# An antibody Fv against bacterial phosphoribosyl-AMP cyclohydrolase

Target sequence: MDFSLLKFSQDGLIPCIVQDADSGEVLMMAWMNADTLARTLQCGETVFWSRSRQEVWHKGATSGNTQKLVELRYDCDGDTLLARVRPAGPACHTGARSCFFRAFDAPTGS

Starting design: VH: QVQLQQWGAGLLKPSETLSLTCAVYGGSFSLYIESWIRQPPGKGLEWIGEIIDSSIITYNPSLKSRVTMSVDTSKNQFSLKVSSVTAADTAVYFCARIYILGKARAVWGKGTTVTVSS VL: QSVLTQPPSASGTPGQRVSISCSGSSSNNRSSLVWWYQQLPGTAPKLLIFFDDERPSGVPDRFSGSKSGTSASLAISGLRSEDEADYYCAAWDVDTDSQVFGTGTKVTVL

Predicted starting complex, target first:
């Protein structure tokens, strides 16, 4: 294992939470493997692994909505990454700044 | 203060293997990339390859068949080998460590002049 | 093979502003972040700018980086005689999975 402090899944994946470095807003979550994590560090922008397409996914390479890496953290047991970024545009394919724009309704008091 | 010292044989004959070592003093806990870069006389910089966090190694595609990099974490050293050298491998070879996050900074070795005789 | 093209030379008098462009092929322009290095004669390169526009500690603010569309730029304001050096841009080439250095620019202070 090339990143010795990290625990990848049996499929070689690690989840990465993406947070706006300035506002603190959680923008999205996606998956990396060791190769796409290395590419993220090499190019300075988030590069994910697309599970549905089974391919490297350089976020924003076509659309321009890139996520410039400011800081990379890992959680206490090393199985989740937190990428703090400066986004160039919306994180969500719908055009929303964050993919977490929908919420469950709160229970009504009646 | 991080410092890099590099060494290795500077005069080679064609077909020999170039071997260089870079020792790092005063490292930090932050993530880093360790690289080898060369510069032929009077020419620009050429990236040879890099090691990310002592484990992931990526090579220049044009050199990949002849290049091996390695890490000795117990000595805080990283190394370069270039097999089957020719006159085209004559250059100054630099090692570097780049700390990528937070207060990013780069530290370079002073360079090793390598000459491949005819 | 990817190429980052820089002008071979640039010049100015003390106090002037000098700008150095760095432009790539289509693969080098895919949102890859740009690094800038200064190489004084007979010495190893020194990092001036990383991730397009970030300065390491100890680099004067008269050095600045920017990126517009497919072209990156290094600007040296308040030019001084000690700025006479070779300058190289660098970026990660996603198509070849490798770092590429620019062709280099010799800055002369007149």
């Amino acid at each position: 294992m090339d990143f010795s402090l990290l625990k990848f899944s049996q499929d070689g994946l690690i989840p990465c939470i993406v947070q706006d470095a300035d506002s603190g807003e959680v923008l999205m979550m996606a998956w990396m493997n060791a190769d796409t994590l290395a590419r993220t560090l090499q190019c300075g922008e988030t590069v994910f692994w697309s599970r549905s397409r089974q391919e490297v996914w350089h976020k924003g390479a076509t659309s321009g909505n890139t996520q410039k890496l400011v800081e990379l953290r890992y959680d206490c047991d090393g199985d989740t990454l937190l990428a703090r970024v400066r986004p160039a545009g919306p994180a969500c394919h719908t055009g929303a700044r964050s993919c977490f724009f929908r919420a469950f309704d709160a229970p009504t008091g009646s | 203060q991080v410092q890099l010292q590099q060494w290795g044989a500077g005069l080679l004959k064609p077909s020999e293997t170039l071997s260089l070592t870079c020792a790092v003093y005063g490292g930090s806990f932050s993530l880093y990339i360790e690289s080898w870069i060369r510069q032929p006389p009077g020419k620009g910089l050429e990236w040879i390859g890099e090691i990310i966090d002592s484990s992931i190694i990526t090579y220049n595609p044009s050199l990949k068949s002849r290049v091996t990099m390695s890490v000795d974490t117990s000595k805080n050293q990283f190394s370069l080998k270039v097999s089957s050298v020719t006159a085209a491998d004559t250059a100054v070879y630099f090692c570097a460590r780049i700390y990528i996050l937070g207060k990013a900074r780069a530290v370079w070795g002073k360079g090793t002049t390598v000459t491949v005789s005819s | 093979q990817s190429v980052l093209t820089q002008p071979p030379s640039a010049s100015g008098t003390p106090g002037q502003r000098v700008s150095i462009s760095c432009s790539g092929s289509s693969s080098n322009n895919r949102s890859s972040l740009v690094w800038w290095y200064q190489q004084l004669p007979g010495t190893a390169p020194k990092l001036l700018i990383f991730f397009d526009d970030e300065r390491p500690s100890g680099v004067p603010d008269r050095f600045s980086g920017s990126k517009s569309g497919t072209s990156a730029s290094l600007a040296i304001s308040g030019l001084r005689s000690e700025d006479e050096a070779d300058y190289y841009c660098a970026a990660w080439d996603v198509d070849t999975d490798s770092q590429v250095f620019g062709t280099g620019t010799k800055v002369t202070v007149l």

The site on the cyclohydrolase includes the N-terminus around Phe3, a helix carrying Ala34 to Cys43, the loop after it, and a strand around Lys68 to Leu72. Binder residues take H: for the heavy chain or L: for the light chain, and target residues have no prefix. Numbering is sequential along each chain and follows no antibody scheme.

At the start, CDR-H2 lies against the N-terminus and the helix, with H:Glu50 and H:Thr58 hydrogen bonded to Gln42. CDR-H3 meets Leu41, Leu69 and Leu72, while the light chain covers the helix end and Lys68.

Every structure and outcome here is computed, and none has been measured. Each variant is built on the baseline, the best design so far, and compared with it.

## The N-terminus and the helix

What does H:L31R/H:S55N do? The variant scores below the baseline. H:Leu31 in CDR-H1 only grazes Leu41 and Leu72, and H:Ser55 in CDR-H2 rests against Asp2. The variant has no reliable modelled pose, so its contacts are unknown. Arginine may be unwelcome beside the target's leucines, but either replacement could be responsible.

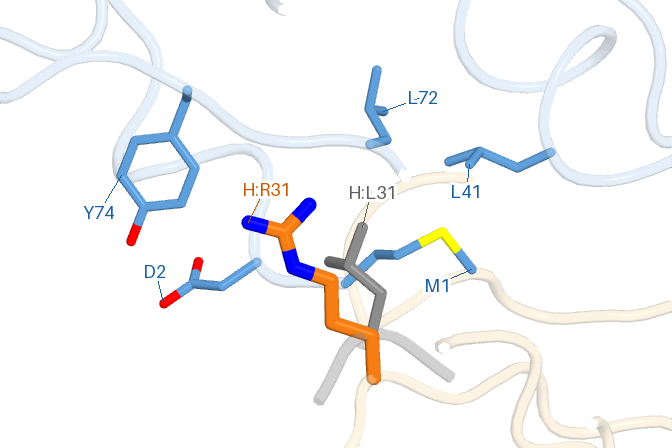
H:L31R is shown with target Asp2, Leu41 and Leu72, the old side chain in gray, the new in orange and the target's residues in blue. In every panel, a dashed line is a polar contact in that particular model; the text counts only contacts that most of the models share.

How does L:L33T fare in CDR-L1? It scores far above the baseline and is carried forward. The leucine lies against Gly44, Glu45 and Lys68. Threonine keeps Gly44 and Lys68 and hydrogen bonds to the backbone of Cys43 through both its side chain and its own backbone. Helix ends expose carbonyl groups, which probably suits a small polar residue that can approach closely. Elsewhere, H:Asp53 gains a hydrogen bond to the Ser4 backbone, H:Leu31 reaches Phe3 and H:Leu101 reaches Tyr74, although L:Phe51 and L:Glu54 let go of Lys68.

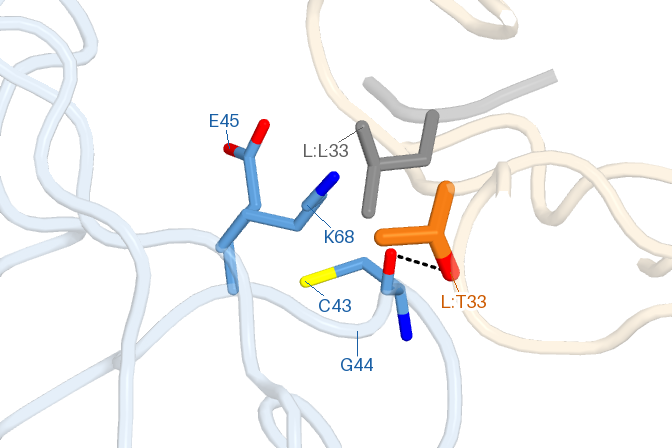
L:L33T is shown with target Cys43, Gly44, Glu45 and Lys68.

What follows from H:D53W/L:S31L? This pair scores below the baseline. In CDR-H2, tryptophan trades the aspartate's Phe3 contact and Ser4 hydrogen bond for contacts with Met1, Ala34, Leu37 and Leu41. H:Ile52 and H:Ile56 also lose Phe3. In CDR-L1, L:Ser31 skims Cys43, Glu45 and His58, whereas leucine finds no lasting partner. The new hydrophobic contacts may not repay the losses around Phe3, though neither replacement is isolated.

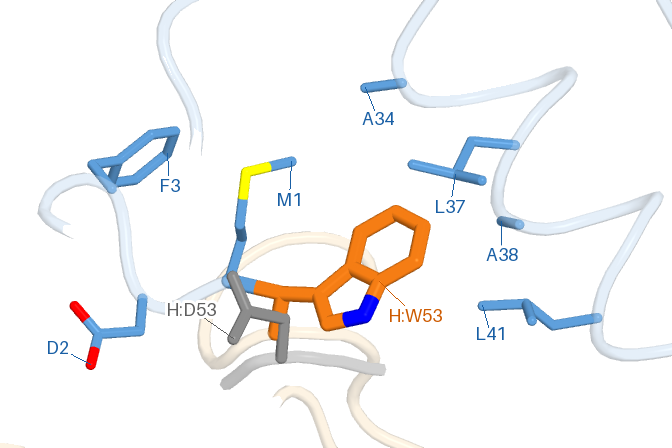
H:D53W is shown with target Met1, Phe3, Ala34, Leu37 and Leu41.

Where does H:L31V/H:L101Y land? Its score falls below the baseline. The shorter H:Val31 keeps Phe3 but loses Leu41. In CDR-H3, H:Leu101 sits against Leu72 and Tyr74, while tyrosine makes no stable contact. Both positions give up nonpolar packing, and either loss could explain the drop.

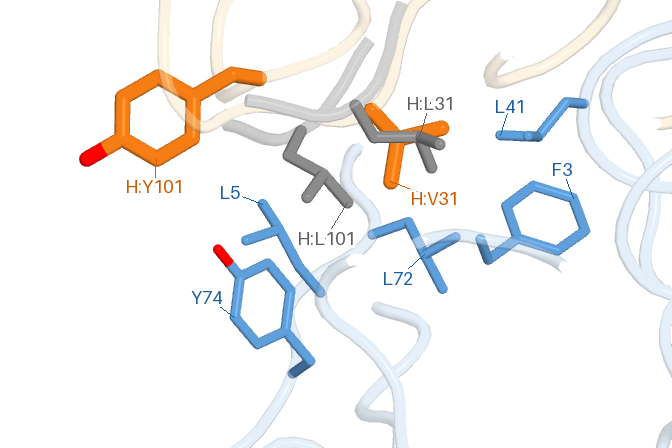
H:L31V/H:L101Y is shown with target Phe3, Leu41, Leu72 and Tyr74.

How does CDR-H2 respond to H:I52V/H:S55E? The variant scores below the baseline. Valine keeps the isoleucine's contacts with Phe3, Ala38 and Gln42, and H:55 stays marginal, brushing Phe3 instead of Met1. H:Ile33 gains Gln42 and L:Asp97 pairs with Arg39, but the Ser4 hydrogen bond disappears, along with packing at Tyr74 and Val70. Those losses may matter, since the local contacts explain little.

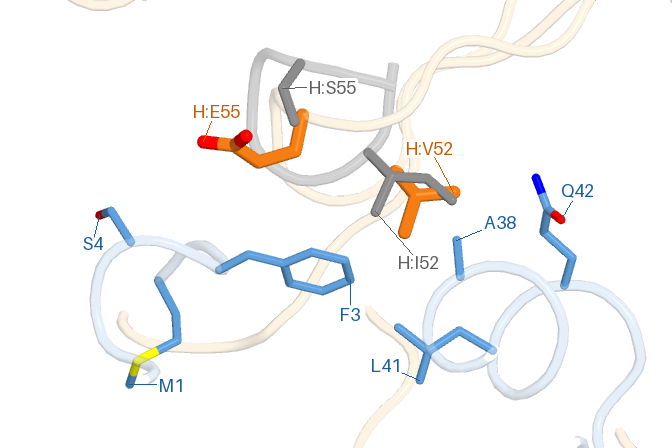
H:I52V/H:S55E is shown with target Met1, Phe3, Ala38 and Gln42.

What about H:S55R/H:K103E? It scores far below the baseline, and no dependable pose emerges. Beforehand, H:Ser55 only brushes Met1, and H:Lys103 in CDR-H3 has no consistent target partner. The contacts do not account for so large a fall.

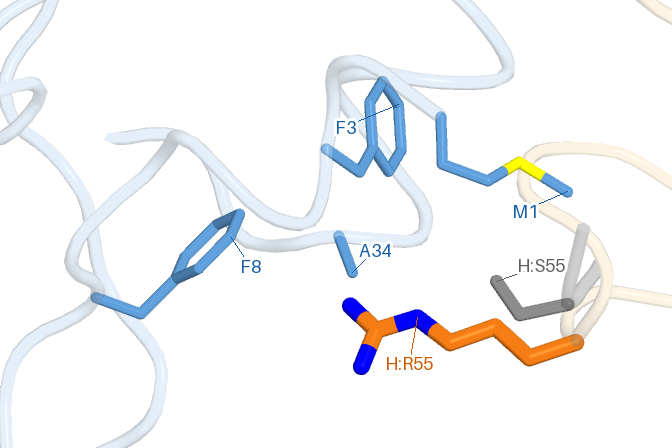
H:S55R is shown with target Met1, Phe3, Phe8 and Ala34.

## Gln42 and the flanks of the helix

What happens with L:F51E in CDR-L2? The score drops far below the baseline. The phenylalanine covers Gly44, Leu69 and Val70, and the glutamate variant cannot be placed with confidence. A carboxylate probably fits poorly here, since it offers neither the ring's nonpolar surface nor a donor for backbone carbonyls.

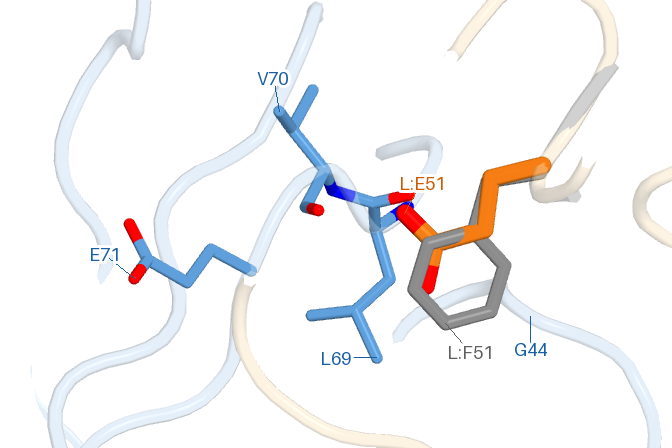
L:F51E is overlaid on the baseline's pose, with target Gly44, Leu69, Val70 and Glu71.

How do two tryptophans, H:F29W/L:T33W, compare? Together they score below the baseline. In CDR-H1, H:29 switches from Leu5 to Asp2. L:Trp33 keeps the backbone bond to Cys43 and touches Leu41, Cys43, Gly44 and Leu69, but lacks the threonine's side-chain hydrogen bond. The pose shifts: H:Leu31 gains Leu37 and Ala38, H:Ile52 leaves Phe3 and Gln42 for Asp35, and H:Asp53 loses Phe3. Added bulk at either position may displace CDR-H2.

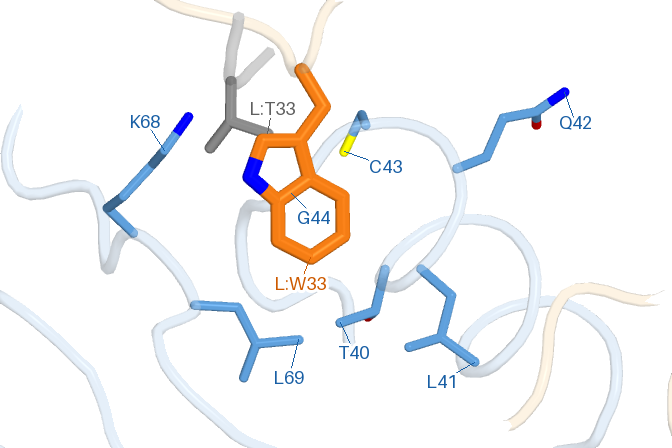
L:T33W is shown with target Leu41, Cys43, Gly44, Lys68 and Leu69.

What is the effect of H:D53Q alone? It scores far below the baseline. The aspartate lies against Phe3 and hydrogen bonds to the Ser4 backbone, while the variant yields no trustworthy pose. Glutamine is longer and uncharged. Taken with the tryptophan variant, this suggests that a short carboxylate suits the backbone of the target's N-terminus.

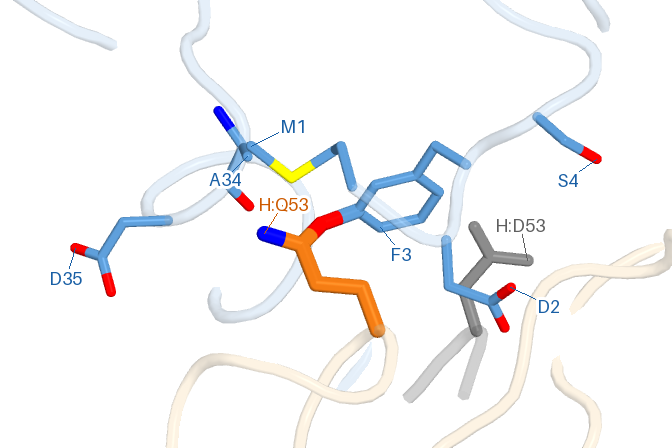
H:D53Q is shown with target Asp2, Phe3 and Ser4.

What comes of H:I52V/L:Q99R? This variant scores above the baseline, and both replacements are kept. In CDR-L3, L:Gln99 has no lasting target contact, but arginine reaches the Gln42 backbone with a hydrogen bond. H:Val52 holds Ala38 and Gln42 while losing Phe3. As the pose shifts, H:Ile33 and H:Glu50 close against Gln42, H:Asp53 moves its hydrogen bond to the Phe3 backbone, and packing at Tyr74 and Val70 is lost. Because the valine also appears in a lower-scoring pair, arginine is a plausible contributor, but it is never tested alone.

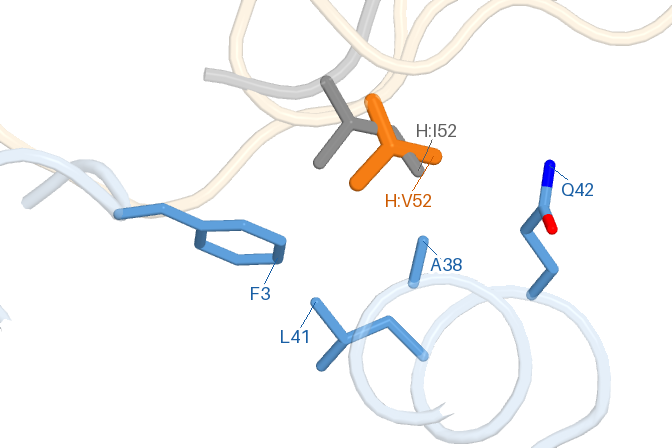
H:I52V is shown with target Phe3, Ala38, Leu41 and Gln42.

## The strand and the rim of the site

How does L:N29I/L:F51R fare? It scores above the baseline and takes its place. L:29 in CDR-L1 has no stable target contact before or after. L:Arg51 exchanges the ring's packing at Gly44 and Leu69 for contact with Lys68 and a hydrogen bond to the Leu69 backbone. H:Gly102 also gains a backbone-to-backbone bond with Val70.

These strand bonds may outweigh the costs: L:Arg51 sits near the like-charged Arg86, L:Asp53 loses its Lys68 salt bridge, L:Thr33 loses its side-chain bond to Cys43, and H:Glu50 loses its packing against Gln42. Arginine can donate hydrogen bonds where glutamate cannot, which fits both results at L:51, although L:N29I may contribute.

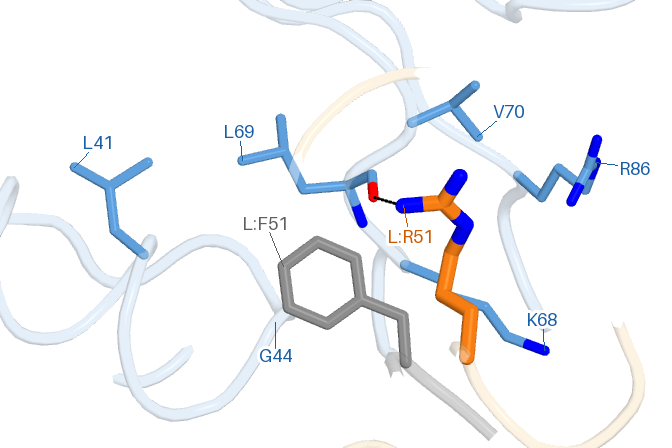
L:F51R is shown with target Gly44, Lys68, Leu69, Val70 and Arg86.

What does H:L101R do in CDR-H3? The variant scores far below the baseline. The leucine nestles against Leu69 and Leu72, and with arginine the pose is uncertain. Burying a charge against these nonpolar side chains is probably costly.

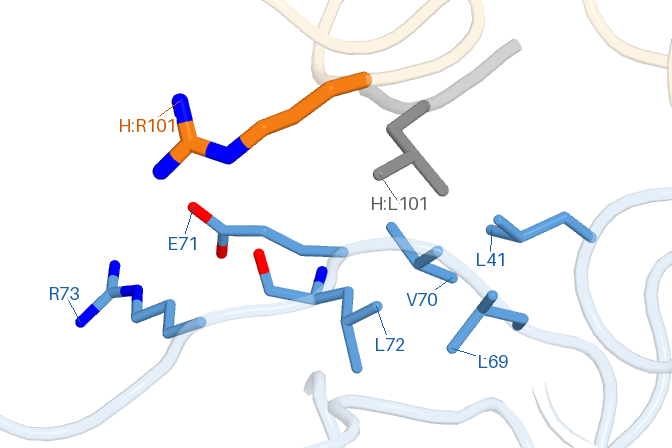
H:L101R is overlaid on the baseline's pose, with target Leu41, Leu69, Val70 and Leu72.

And the opposite charge, H:L101E? It too scores far below the baseline, again without a reliable pose. Since both charges fare badly, the likely cause is the hydrophobic character of the Leu69 and Leu72 patch.

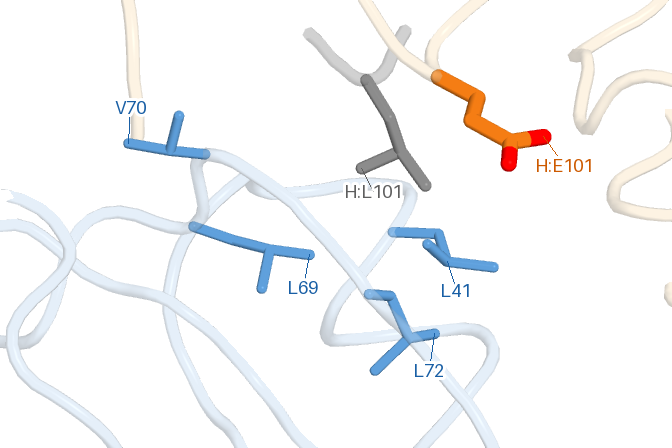
H:L101E is overlaid on the baseline's pose, with target Leu41, Leu69, Val70 and Leu72.

Where does L:S31K stand? It scores about level with the baseline and is not kept. Serine skims Cys43, Glu45 and His58, whereas the longer lysine settles against His58. L:Ser32 and L:Thr33 also gain hydrogen bonds to the Cys43 backbone. The added contacts bring no clear predicted benefit, perhaps because they replace equally good ones with water.

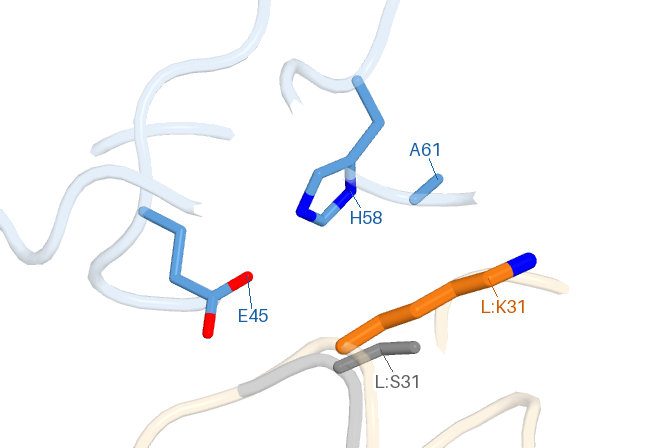
L:S31K is shown with target Glu45, His58 and Ala61.

What results from H:L101T/L:D97P? The score is about the same, so the baseline stays. Threonine keeps Leu69 but loses Leu72, and proline in CDR-L3 gives up the salt bridge to Arg39 without a new partner. H:Glu50 loses its hydrogen bond to Gln42, while H:Phe29 gains Leu5. A small neutral residue seems tolerable at H:101, and the salt bridge may be dispensable, though the two replacements could offset each other.

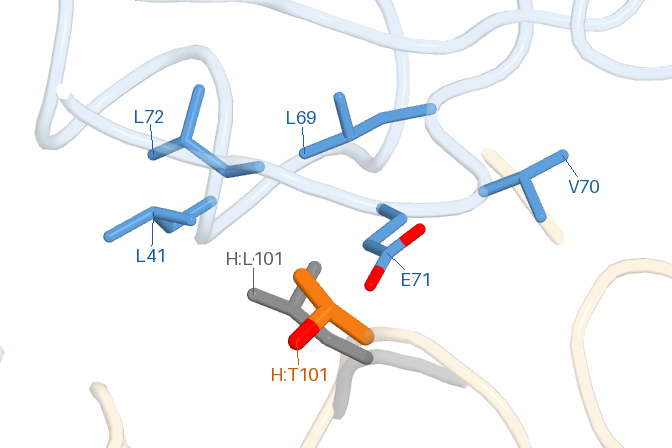
H:L101T is shown with target Leu41, Leu69 and Leu72.

## The whole interface

The best design carries H:I52V/L:N29I/L:L33T/L:F51R/L:Q99R. It scores far above the start, and its interface is predicted with confidence.

Its sequence: VH: QVQLQQWGAGLLKPSETLSLTCAVYGGSFSLYIESWIRQPPGKGLEWIGEIVDSSIITYNPSLKSRVTMSVDTSKNQFSLKVSSVTAADTAVYFCARIYILGKARAVWGKGTTVTVSS VL: QSVLTQPPSASGTPGQRVSISCSGSSSNIRSSTVWWYQQLPGTAPKLLIFRDDERPSGVPDRFSGSKSGTSASLAISGLRSEDEADYYCAAWDVDTDSRVFGTGTKVTVL

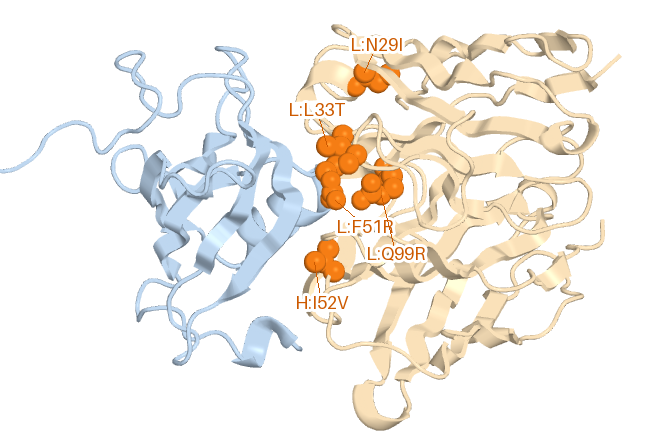
The whole final complex has the target in pale blue and the binder in pale orange, with side chains that differ from the start as orange spheres.

The predictions favor a binder that surrounds Gln42 and hydrogen bonds to exposed target backbone. The clearest preferences are a small polar threonine at L:33, beside Cys43, and a short aspartate at H:53, beside Phe3. Arginines at L:99 and L:51 reach the backbones of Gln42 and Leu69, though each is supported only as part of a pair. H:Glu50, H:Thr58 and L:Trp92 also engage Gln42, but are never varied.

Nonpolar surfaces are met by medium-sized aliphatic residues: H:Val52 and H:Ile56 on the helix, H:Leu31 and H:Ile100 at Leu41, and H:Leu101 on the strand, where threonine may also serve. The predictions argue against either charge at H:101, glutamate at L:51 and larger residues at H:53. With less certainty, they also disfavor bulk at L:33, tyrosine at H:101, and replacing H:Leu31 or H:Ser55.